# Side-chain substitutions in a minibinder for a DUF1330 protein

The target is a DUF1330 domain-containing protein from an Acidimicrobiaceae bacterium.

Target sequence: MLNLLAFNGDDGRAAYGRYGAVASKTVAARGGSAIFIGAVTDPTSNWDSVVLVYYPRRAAYLDMQRDQAYLDVIPERTAGLRARLLYPFALPEADVAPTLTAADTEVFEIELVHSPNPAHVLEPTTPDHVVLDLPAGGPGLVTDQPWDHLRVALYPSAESATASQRATTSTNPDGNTVLRLVIQPAASL

Starting binder sequence: MTKEQKIKNLKEIYEEYKDEKDEVPDLLFTYAVENFDPLEEIKKVKNKEPKEKFEIILKLAEGQ

Structure prediction before any mutation:
């Protein structure tokens, strides 16, 4: 489950932190975990943070809505955010949480792709750096548009991630839409 | 998300998943919790059949 987060300032970030303290326990009780957490490095971005959450099954995610402790902290999430994306992507091996630990990794890049023509899916910007390429795992729950792929790439530095983006001339054949975010990993939000 | 986008997404989810008997009730309830303020009315639909859930949630969304 991909979460993109835009906070209502510092107070909103604190409110989301209170929600996250409860929500992380409800996720863990269902065999879930955070694959990664991090801050968007570009200060001009509409997004502040990214959380990619592992669930062993869709039913595990759906069961969270039956947890009263989770429901009780939703107002803190609502107060915390001015914008949100919540979108499921499918793991090839559902019983194994992916580990994105690489020795020299400083930053992650995520790439959200919408490809209206499934025969002409947009190629990854830097395929040699991609460690996850996940198809959509169900309906987008909070989103302004459909997304077909989530790609995660690992870089040794923010400079190398920026240089790779500048070196790649993006073309948009067949009306593909791409959202790219460079993320500084963190232990928590 | 605008009200119109929330309603569009709700309709698309229902039409795509209405034949998945085991998960569609929980998917509609989850959509309601994630997209609407937790209203007493949303909680009341927890045990309804998928078509009835969809109709109640759609009416609440149109009333916002």
């Amino acid at each position: 489950m991909l979460n993109l987060l835009a906070f209502n300032g510092d107070d909103g970030r604190a409110a989301y932190g209170r929600y996250g303290a409860v929500a992380s326990k409800t996720v863990a009780a269902r065999g879930g975990s955070a694959i990664f957490i991090g801050a968007v490095t570009d200060p001009t971005s509409n997004w502040d943070s990214v959380v990619l959450v592992y669930y062993p099954r869709r039913a595990a995610y759906l069961d969270m809505q039956r947890d009263q402790a989770y429901l009780d902290v939703i107002p803190e999430r609502t107060a915390g955010l001015r914008a949100r994306l919540l979108y499921p992507f499918a793991l090839p091996e559902a019983d194994v949480a992916p580990t994105l630990t690489a020795a020299d990794t400083e930053v992650f890049e995520i790439e959200l792709v919408h490809s209206p023509n499934p025969a002409h899916v947009l190629e990854p910007t830097t395929p040699d750096h991609v460690v996850l390429d996940l198809p959509a795992g169900g309906p987008g729950l909070v989103t302004d548009q459909p997304w077909d792929h989530l790609r995660v790439a690992l870089y040794p530095s923010a400079e190398s991630a920026t240089a790779s983006q500048r070196a790649t001339t993006s073309t948009n054949p067949d009306g593909n839409t791409v959202l790219r975010l460079v993320i500084q990993p963190a232990a928590s939000l | 998300m605008t009200k119109e986008q929330k309603i569009k997404n709700l309709k698309e989810i229902y039409e795509e998943y209405k034949d998945e008997k085991d998960e569609v009730p929980d998917l509609l309830f989850t959509y309601a919790v994630e997209n609407f303020d937790p209203l007493e009315e949303i909680k009341k639909v927890k045990n309804k059949e998928p078509k009835e859930k969809f109709e109640i949630i759609l009416k609440l969304a149109e009333g916002q």

All structures and outcomes here were computed rather than measured, so real binding may differ.

## 1. E23A + D26A

The variant E23A + D26A underperformed the starting design in silico. Both positions lie in the binder's second helix, where E23 had formed a salt bridge with target R58, while D26 had paired with target R66 and rested against L62. With alanines there, the binder could not be placed reliably. Losing the acidic partners of these arginines is a plausible cause, though the two effects cannot be separated. The starting design remained the current lead.

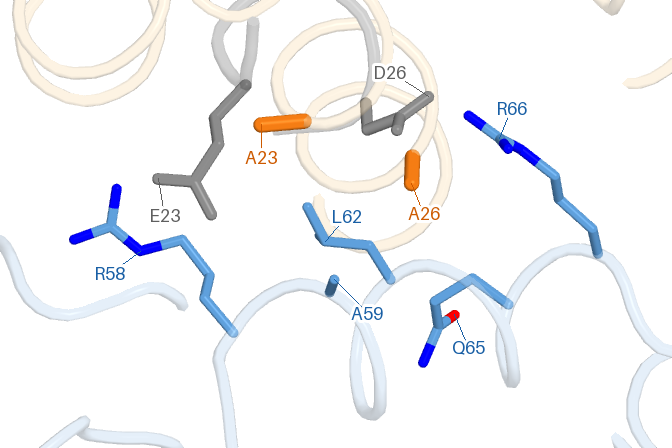
E23A + D26A near target R58, L62 and R66, with old side chains in gray, new ones in orange and target residues in blue. Throughout, dashed lines are the polar contacts of just the one model drawn; the text follows the consensus of the predictions, so the two can differ.

## 2. F29Y + T30M

With F29Y + T30M, the modelled interface improved. In the second helix, binder F29 had lain against target Q65, whereas Y29 met L62 and R66. Binder T30 had touched target Y61, L62 and Q65; M30 kept Y61 and L62 and reached R58 and L141. Methionine's long, flexible, nonpolar side chain seems suited to spanning the target's helix and the loop bearing L141.

The binder also shifted: its E34 gained contact with target L141, its M1 drew back from T143, and its D26 lost the salt bridge to R66. Neither substitution can take sole credit, and both were carried into the new current lead.

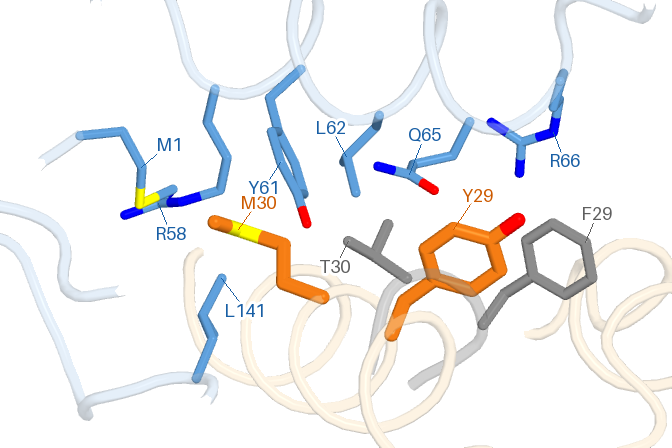
F29Y + T30M with target R58, Y61, L62, Q65, R66 and L141.

## 3. D26E + V33A

The D26E + V33A variant ranked about level with the current lead. Binder E26 lay against target R58 and L62 just as D26 had, and A33, farther along the same helix, preserved valine's contact with target Q65. Binder L27 additionally reached R58. A longer acid and a smaller nonpolar group thus appeared tolerable together, although opposing effects could have cancelled. Neither was adopted.

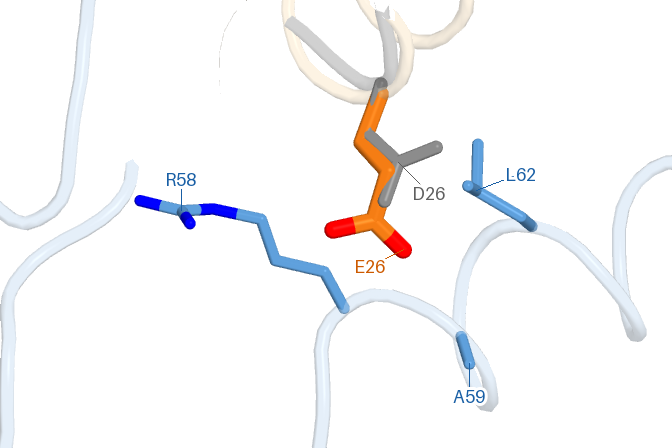
D26E beside target R58, A59 and L62.

## 4. D26A + Y31V

The calculation strongly disfavored D26A + Y31V. Binder D26 had rested on target R58 and L62, and binder Y31 on L141 in the target's loop. The variant had no dependable placement, so its contacts could not be read. Both substitutions shortened second-helix side chains, and valine, which also suits helices poorly, may have been unable to cover L141 as an aromatic ring did. The current lead stood.

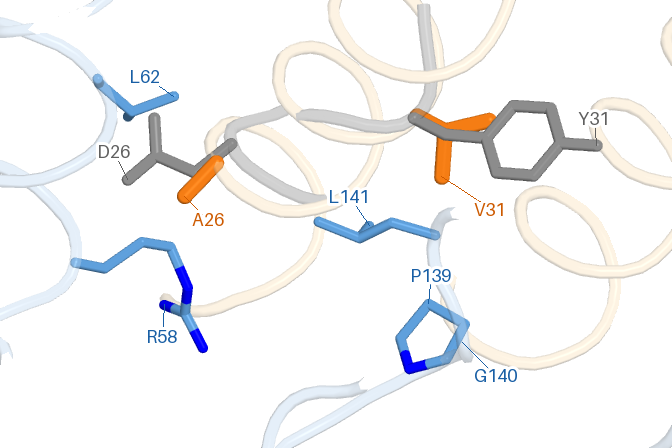
D26A + Y31V laid onto the earlier design's pose, with target R58, L62, P139, G140 and L141.

## 5. Y17W + D26S

Y17W + D26S ranked lower than the current lead. In the first helix, binder Y17 had sat against target P139, but the bulkier tryptophan only grazed it. Likewise, S26 made just glancing contact with target R58 and L62, where aspartate had fitted closely. Binder L27 gained contact with R58, but looser packing at the substituted sites probably outweighed that, and the variant was dropped.

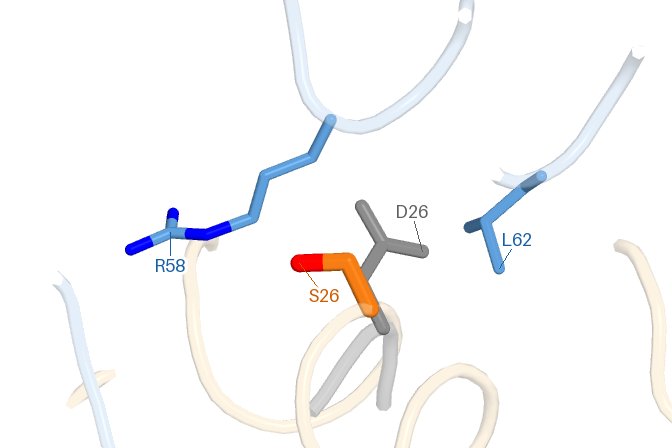
D26S next to target R58 and L62.

## 6. D26E + E40K

D26E + E40K outperformed the current lead in silico. As in variant 3, binder E26 kept the contacts with target R58 and L62, and binder L27 reached R58. Meanwhile, binder E34 lost a hydrogen bond to target Q65. Position 40, in the binder's third helix, had no persistent contact with the target as either glutamate or lysine.

These contacts do not explain the gain. D26E had given no net benefit alongside V33A, so either V33A had masked one or E40K helped indirectly. Both D26E and E40K entered the current lead.

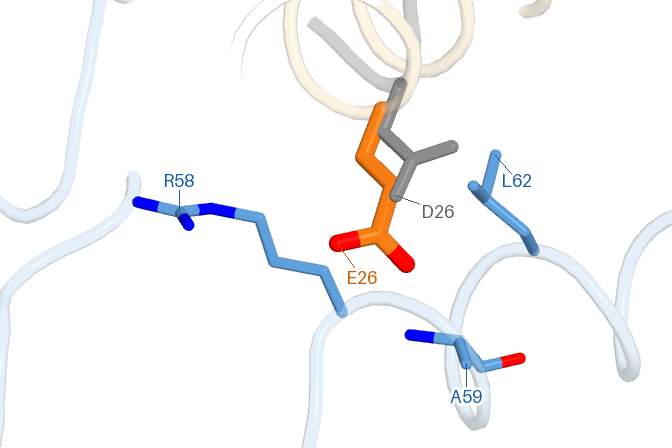
D26E with target R58, A59 and L62.

## 7. L27R + V33I + E34Q

L27R + V33I + E34Q was predicted to destabilize the complex severely. Along the second helix, binder L27 had touched target R58 and P139, and V33 had touched Q65. Binder E34 had formed salt bridges with target R77 and R84, hydrogen-bonded to Y61, and nestled against Y61, L86 and L141.

No trustworthy pose emerged for the variant. Glutamine lacks the charge needed for salt bridges, and an arginine at 27 could repel target R58, so either might be responsible; V33I cannot be judged separately. None was kept.

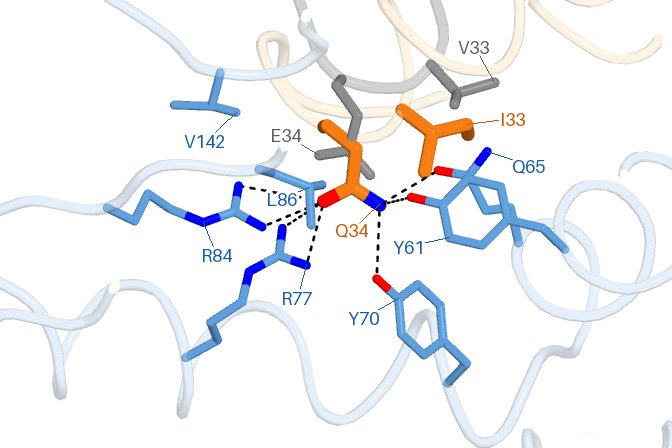
E34Q + V33I amid target Y61, Q65, R77, R84 and L86.

## 8. E26S + M30T

Under E26S + M30T, the modelled interface deteriorated sharply. Binder S26 retained target L62 but lost R58. Binder T30 returned to its original partners, target Y61, L62 and Q65, giving up methionine's reach to R58 and L141.

The pose moved as well. Binder L27, Y29 and E34 lost packing against target R58, L62 and Y61, respectively, while binder M1 and Q5 settled against the target loop from V142 to D144. Those peripheral contacts apparently could not compensate for a loosened center. The current lead kept E26 and M30.

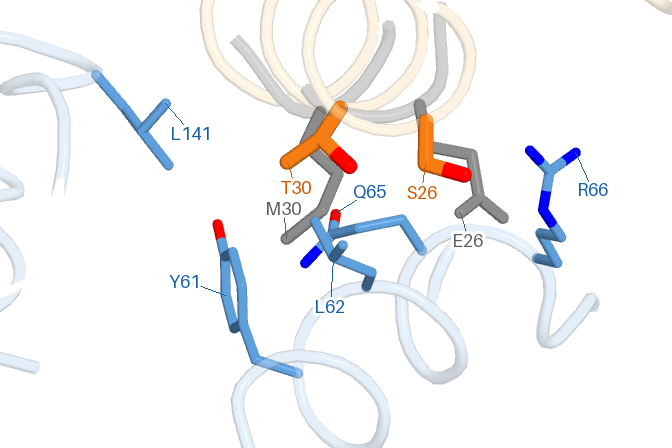
E26S + M30T, with the old binder laid onto the new pose, near target Y61, L62, Q65, R66 and L141.

## 9. E34K + I42V

The E34K + I42V variant ranked far lower and was discarded. Binder E34 had paired with target R77 and R84, whereas I42, in the third helix, had made no lasting target contact. The variant's position on the target was too uncertain to interpret. Placing a positive lysine where an acid had met arginines is the likelier cause, although I42V could have affected the binder's own fold.

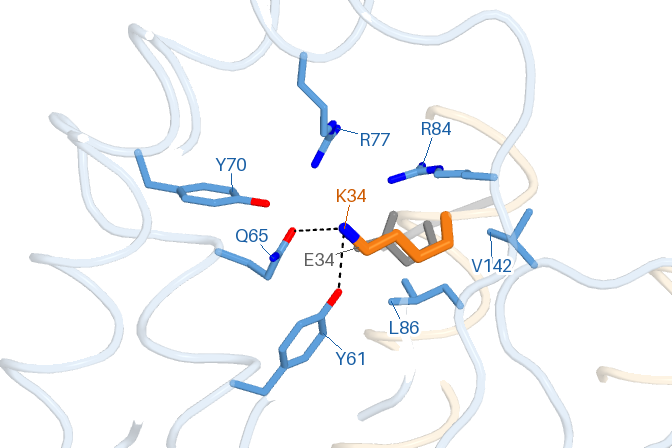
E34K among target Y61, R77, R84 and L86.

## 10. E34H + L39F + K43L

E34H + L39F + K43L underperformed by a wide margin in silico. Binder H34 hydrogen-bonded to target Y61 and R84 and lay against L86, L141 and V142, but glutamate's salt bridges to R77 and R84 were gone. In the third helix, position 39 still had no consistent target contact, and L43 only brushed target R66, as lysine had.

Together with variants 7 and 9, this suggests that position 34 needs a negative charge, for which hydrogen bonding and packing are poor replacements. Each of those variants carried other substitutions, however. The current lead was unchanged.

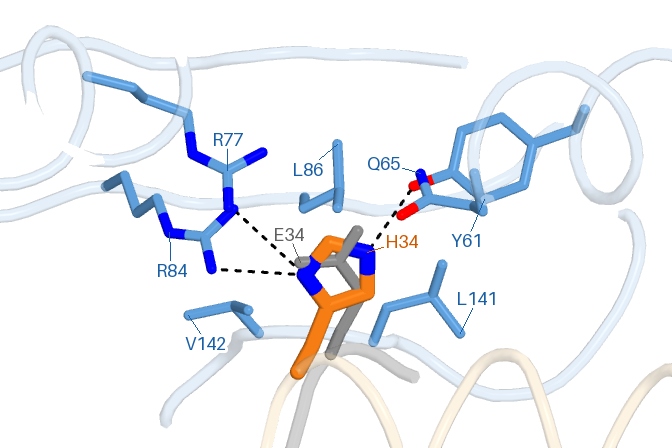
E34H with target Y61, R77, R84, L86, L141 and V142.

## 11. L27I + P38I + K43Q

The calculation favored L27I + P38I + K43Q. Binder I27 preserved leucine's contacts with target R58 and P139. Position 38, in the loop before the third helix, stayed clear of steady target contact. Binder Q43 settled against target R66, which lysine had only skimmed, perhaps because a neutral amide avoids repulsion from arginine. Removing the charge may not be enough, since leucine had not closed that gap in variant 10.

Binder Y17 also gained contact with target G138, and binder L39 with Q65. The individual contributions were unresolved, and all three substitutions joined the current lead.

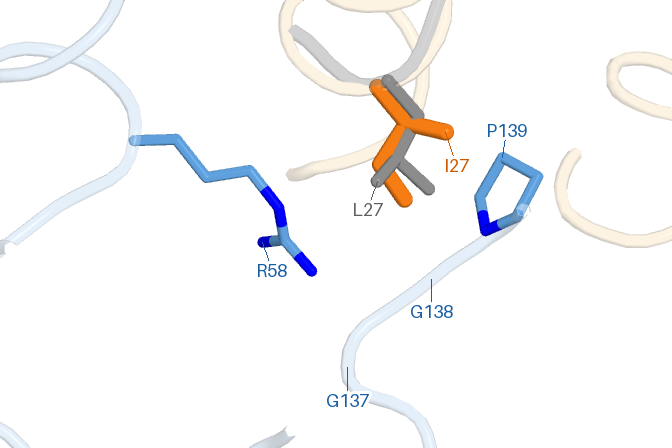
L27I beside target R58, G137, G138 and P139.

## 12. I13V + Y17T

I13V + Y17T was predicted to destabilize the complex markedly. Both smaller first-helix residues still touched target P139, but binder T17 lost tyrosine's contact with G138. A new hydrogen bond from binder E26 to the backbone of target A59 did not rescue the variant. Aromatic rings often stack well on proline, so thinner coverage of this loop is a reasonable, if partial, explanation. The current lead retained I13 and Y17.

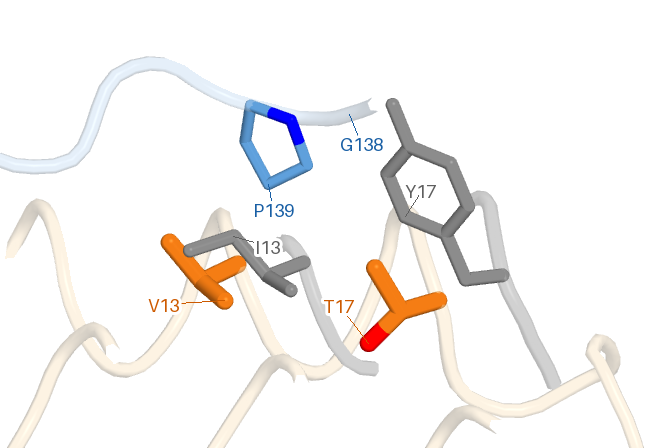
I13V + Y17T against target G138 and P139.

## 13. M1W + E23L

With M1W + E23L, the modelled interface deteriorated greatly. At the binder's N-terminus, M1 had only grazed target T143, while W1 rested on D144. Binder L23 still touched target R58 but could not form glutamate's salt bridge, and binder I27 lost its own contact with R58. The weakened hold on that arginine probably mattered most, though tryptophan's effect was not isolated. Both substitutions were left behind.

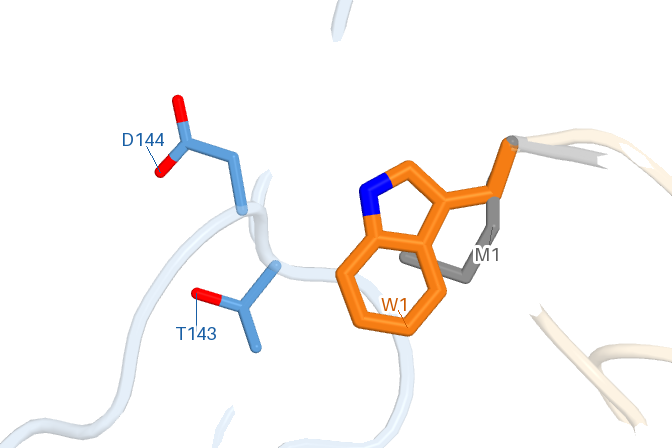
M1W near target T143 and D144.

## 14. E23Q + I27E + N35I

E23Q + I27E + N35I was heavily disfavored by the calculation. Binder E23 had supplied the salt bridge to target R58, I27 had lain against R58 and P139, and N35 had hydrogen-bonded to the backbone of target L141. The variant could not be positioned with any certainty. It neutralized an acid, put charge in a packing position and removed a hydrogen-bonding amide, any of which might explain the result. The current lead stayed in place.

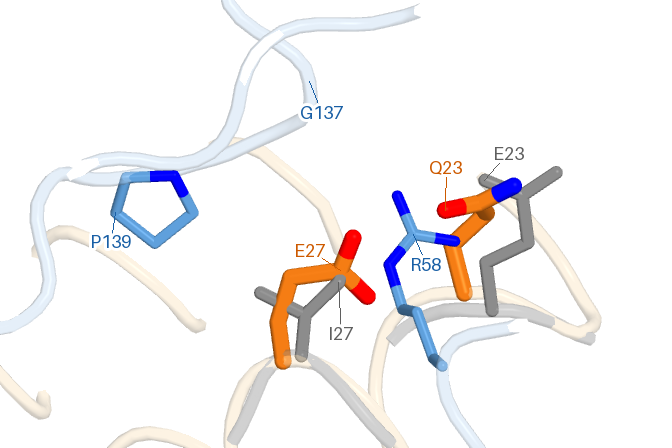
E23Q + I27E laid onto the earlier design's pose, with target R58, G137 and P139.

## 15. E23D + I27K

The E23D + I27K variant ranked lower than the current lead. Binder D23 maintained the salt bridge with target R58 despite being shorter. Binder K27 kept isoleucine's contacts with R58 and P139 and added G138, but brought its positive charge close to R58. That repulsion is the more evident liability, although aspartate may also have carried a cost. Neither substitution was retained.

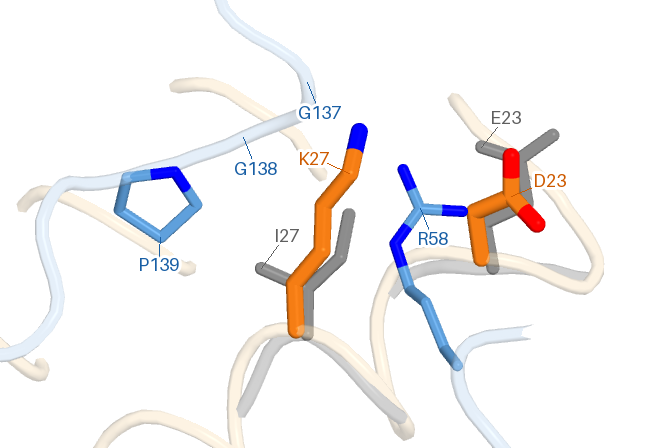
E23D + I27K with target R58, G137, G138 and P139.

## What the target wants from a binder

The best design overall was variant 11, which combined D26E, L27I, F29Y, T30M, P38I, E40K and K43Q. It ranked far higher than the starting design, and its interface was predicted with confidence.

Final binder sequence: MTKEQKIKNLKEIYEEYKDEKDEVPEILYMYAVENFDILKEIQKVKNKEPKEKFEIILKLAEGQ

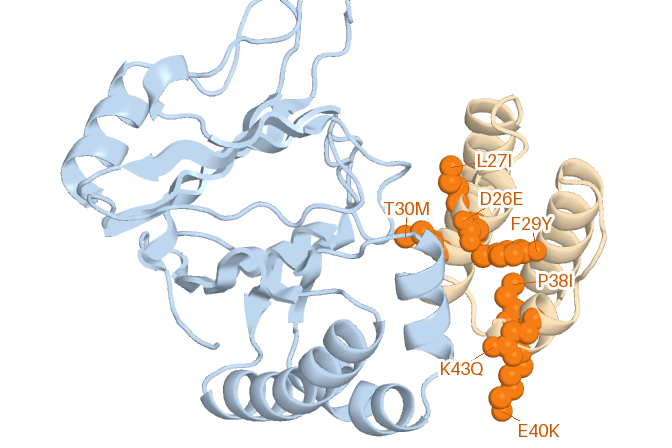
The whole final complex, with the target in pale blue, the binder in pale orange and side chains that differ from the start as orange spheres.

The predictions favored a second helix anchored by acids: binder position 23 facing target R58, and E34 pairing with target R84 (and R77 in earlier leads) while hydrogen-bonding to Y61. Between them, they favored an acid at 26 against target R58 and L62, an aliphatic residue at 27 against R58 and P139, and Y29 with a long nonpolar M30, which together covered L62 and extended to Y61 and L141.

Along the target's loop, the preferred designs kept binder I13 and Y17 on P139, Y31 on L141, and N35 bonded to the L141 backbone. At the edge, binder V33 and L39 met target Q65, and a neutral Q43 met R66.

The calculations disfavored variants that removed the charge at binder 23 or 34, put a charged residue at 27, shrank 26 to alanine or serine, replaced Y17, or shortened 13, 30 or 31. Because substitutions always came in groups, these preferences are inferences, firmest where several variants agreed.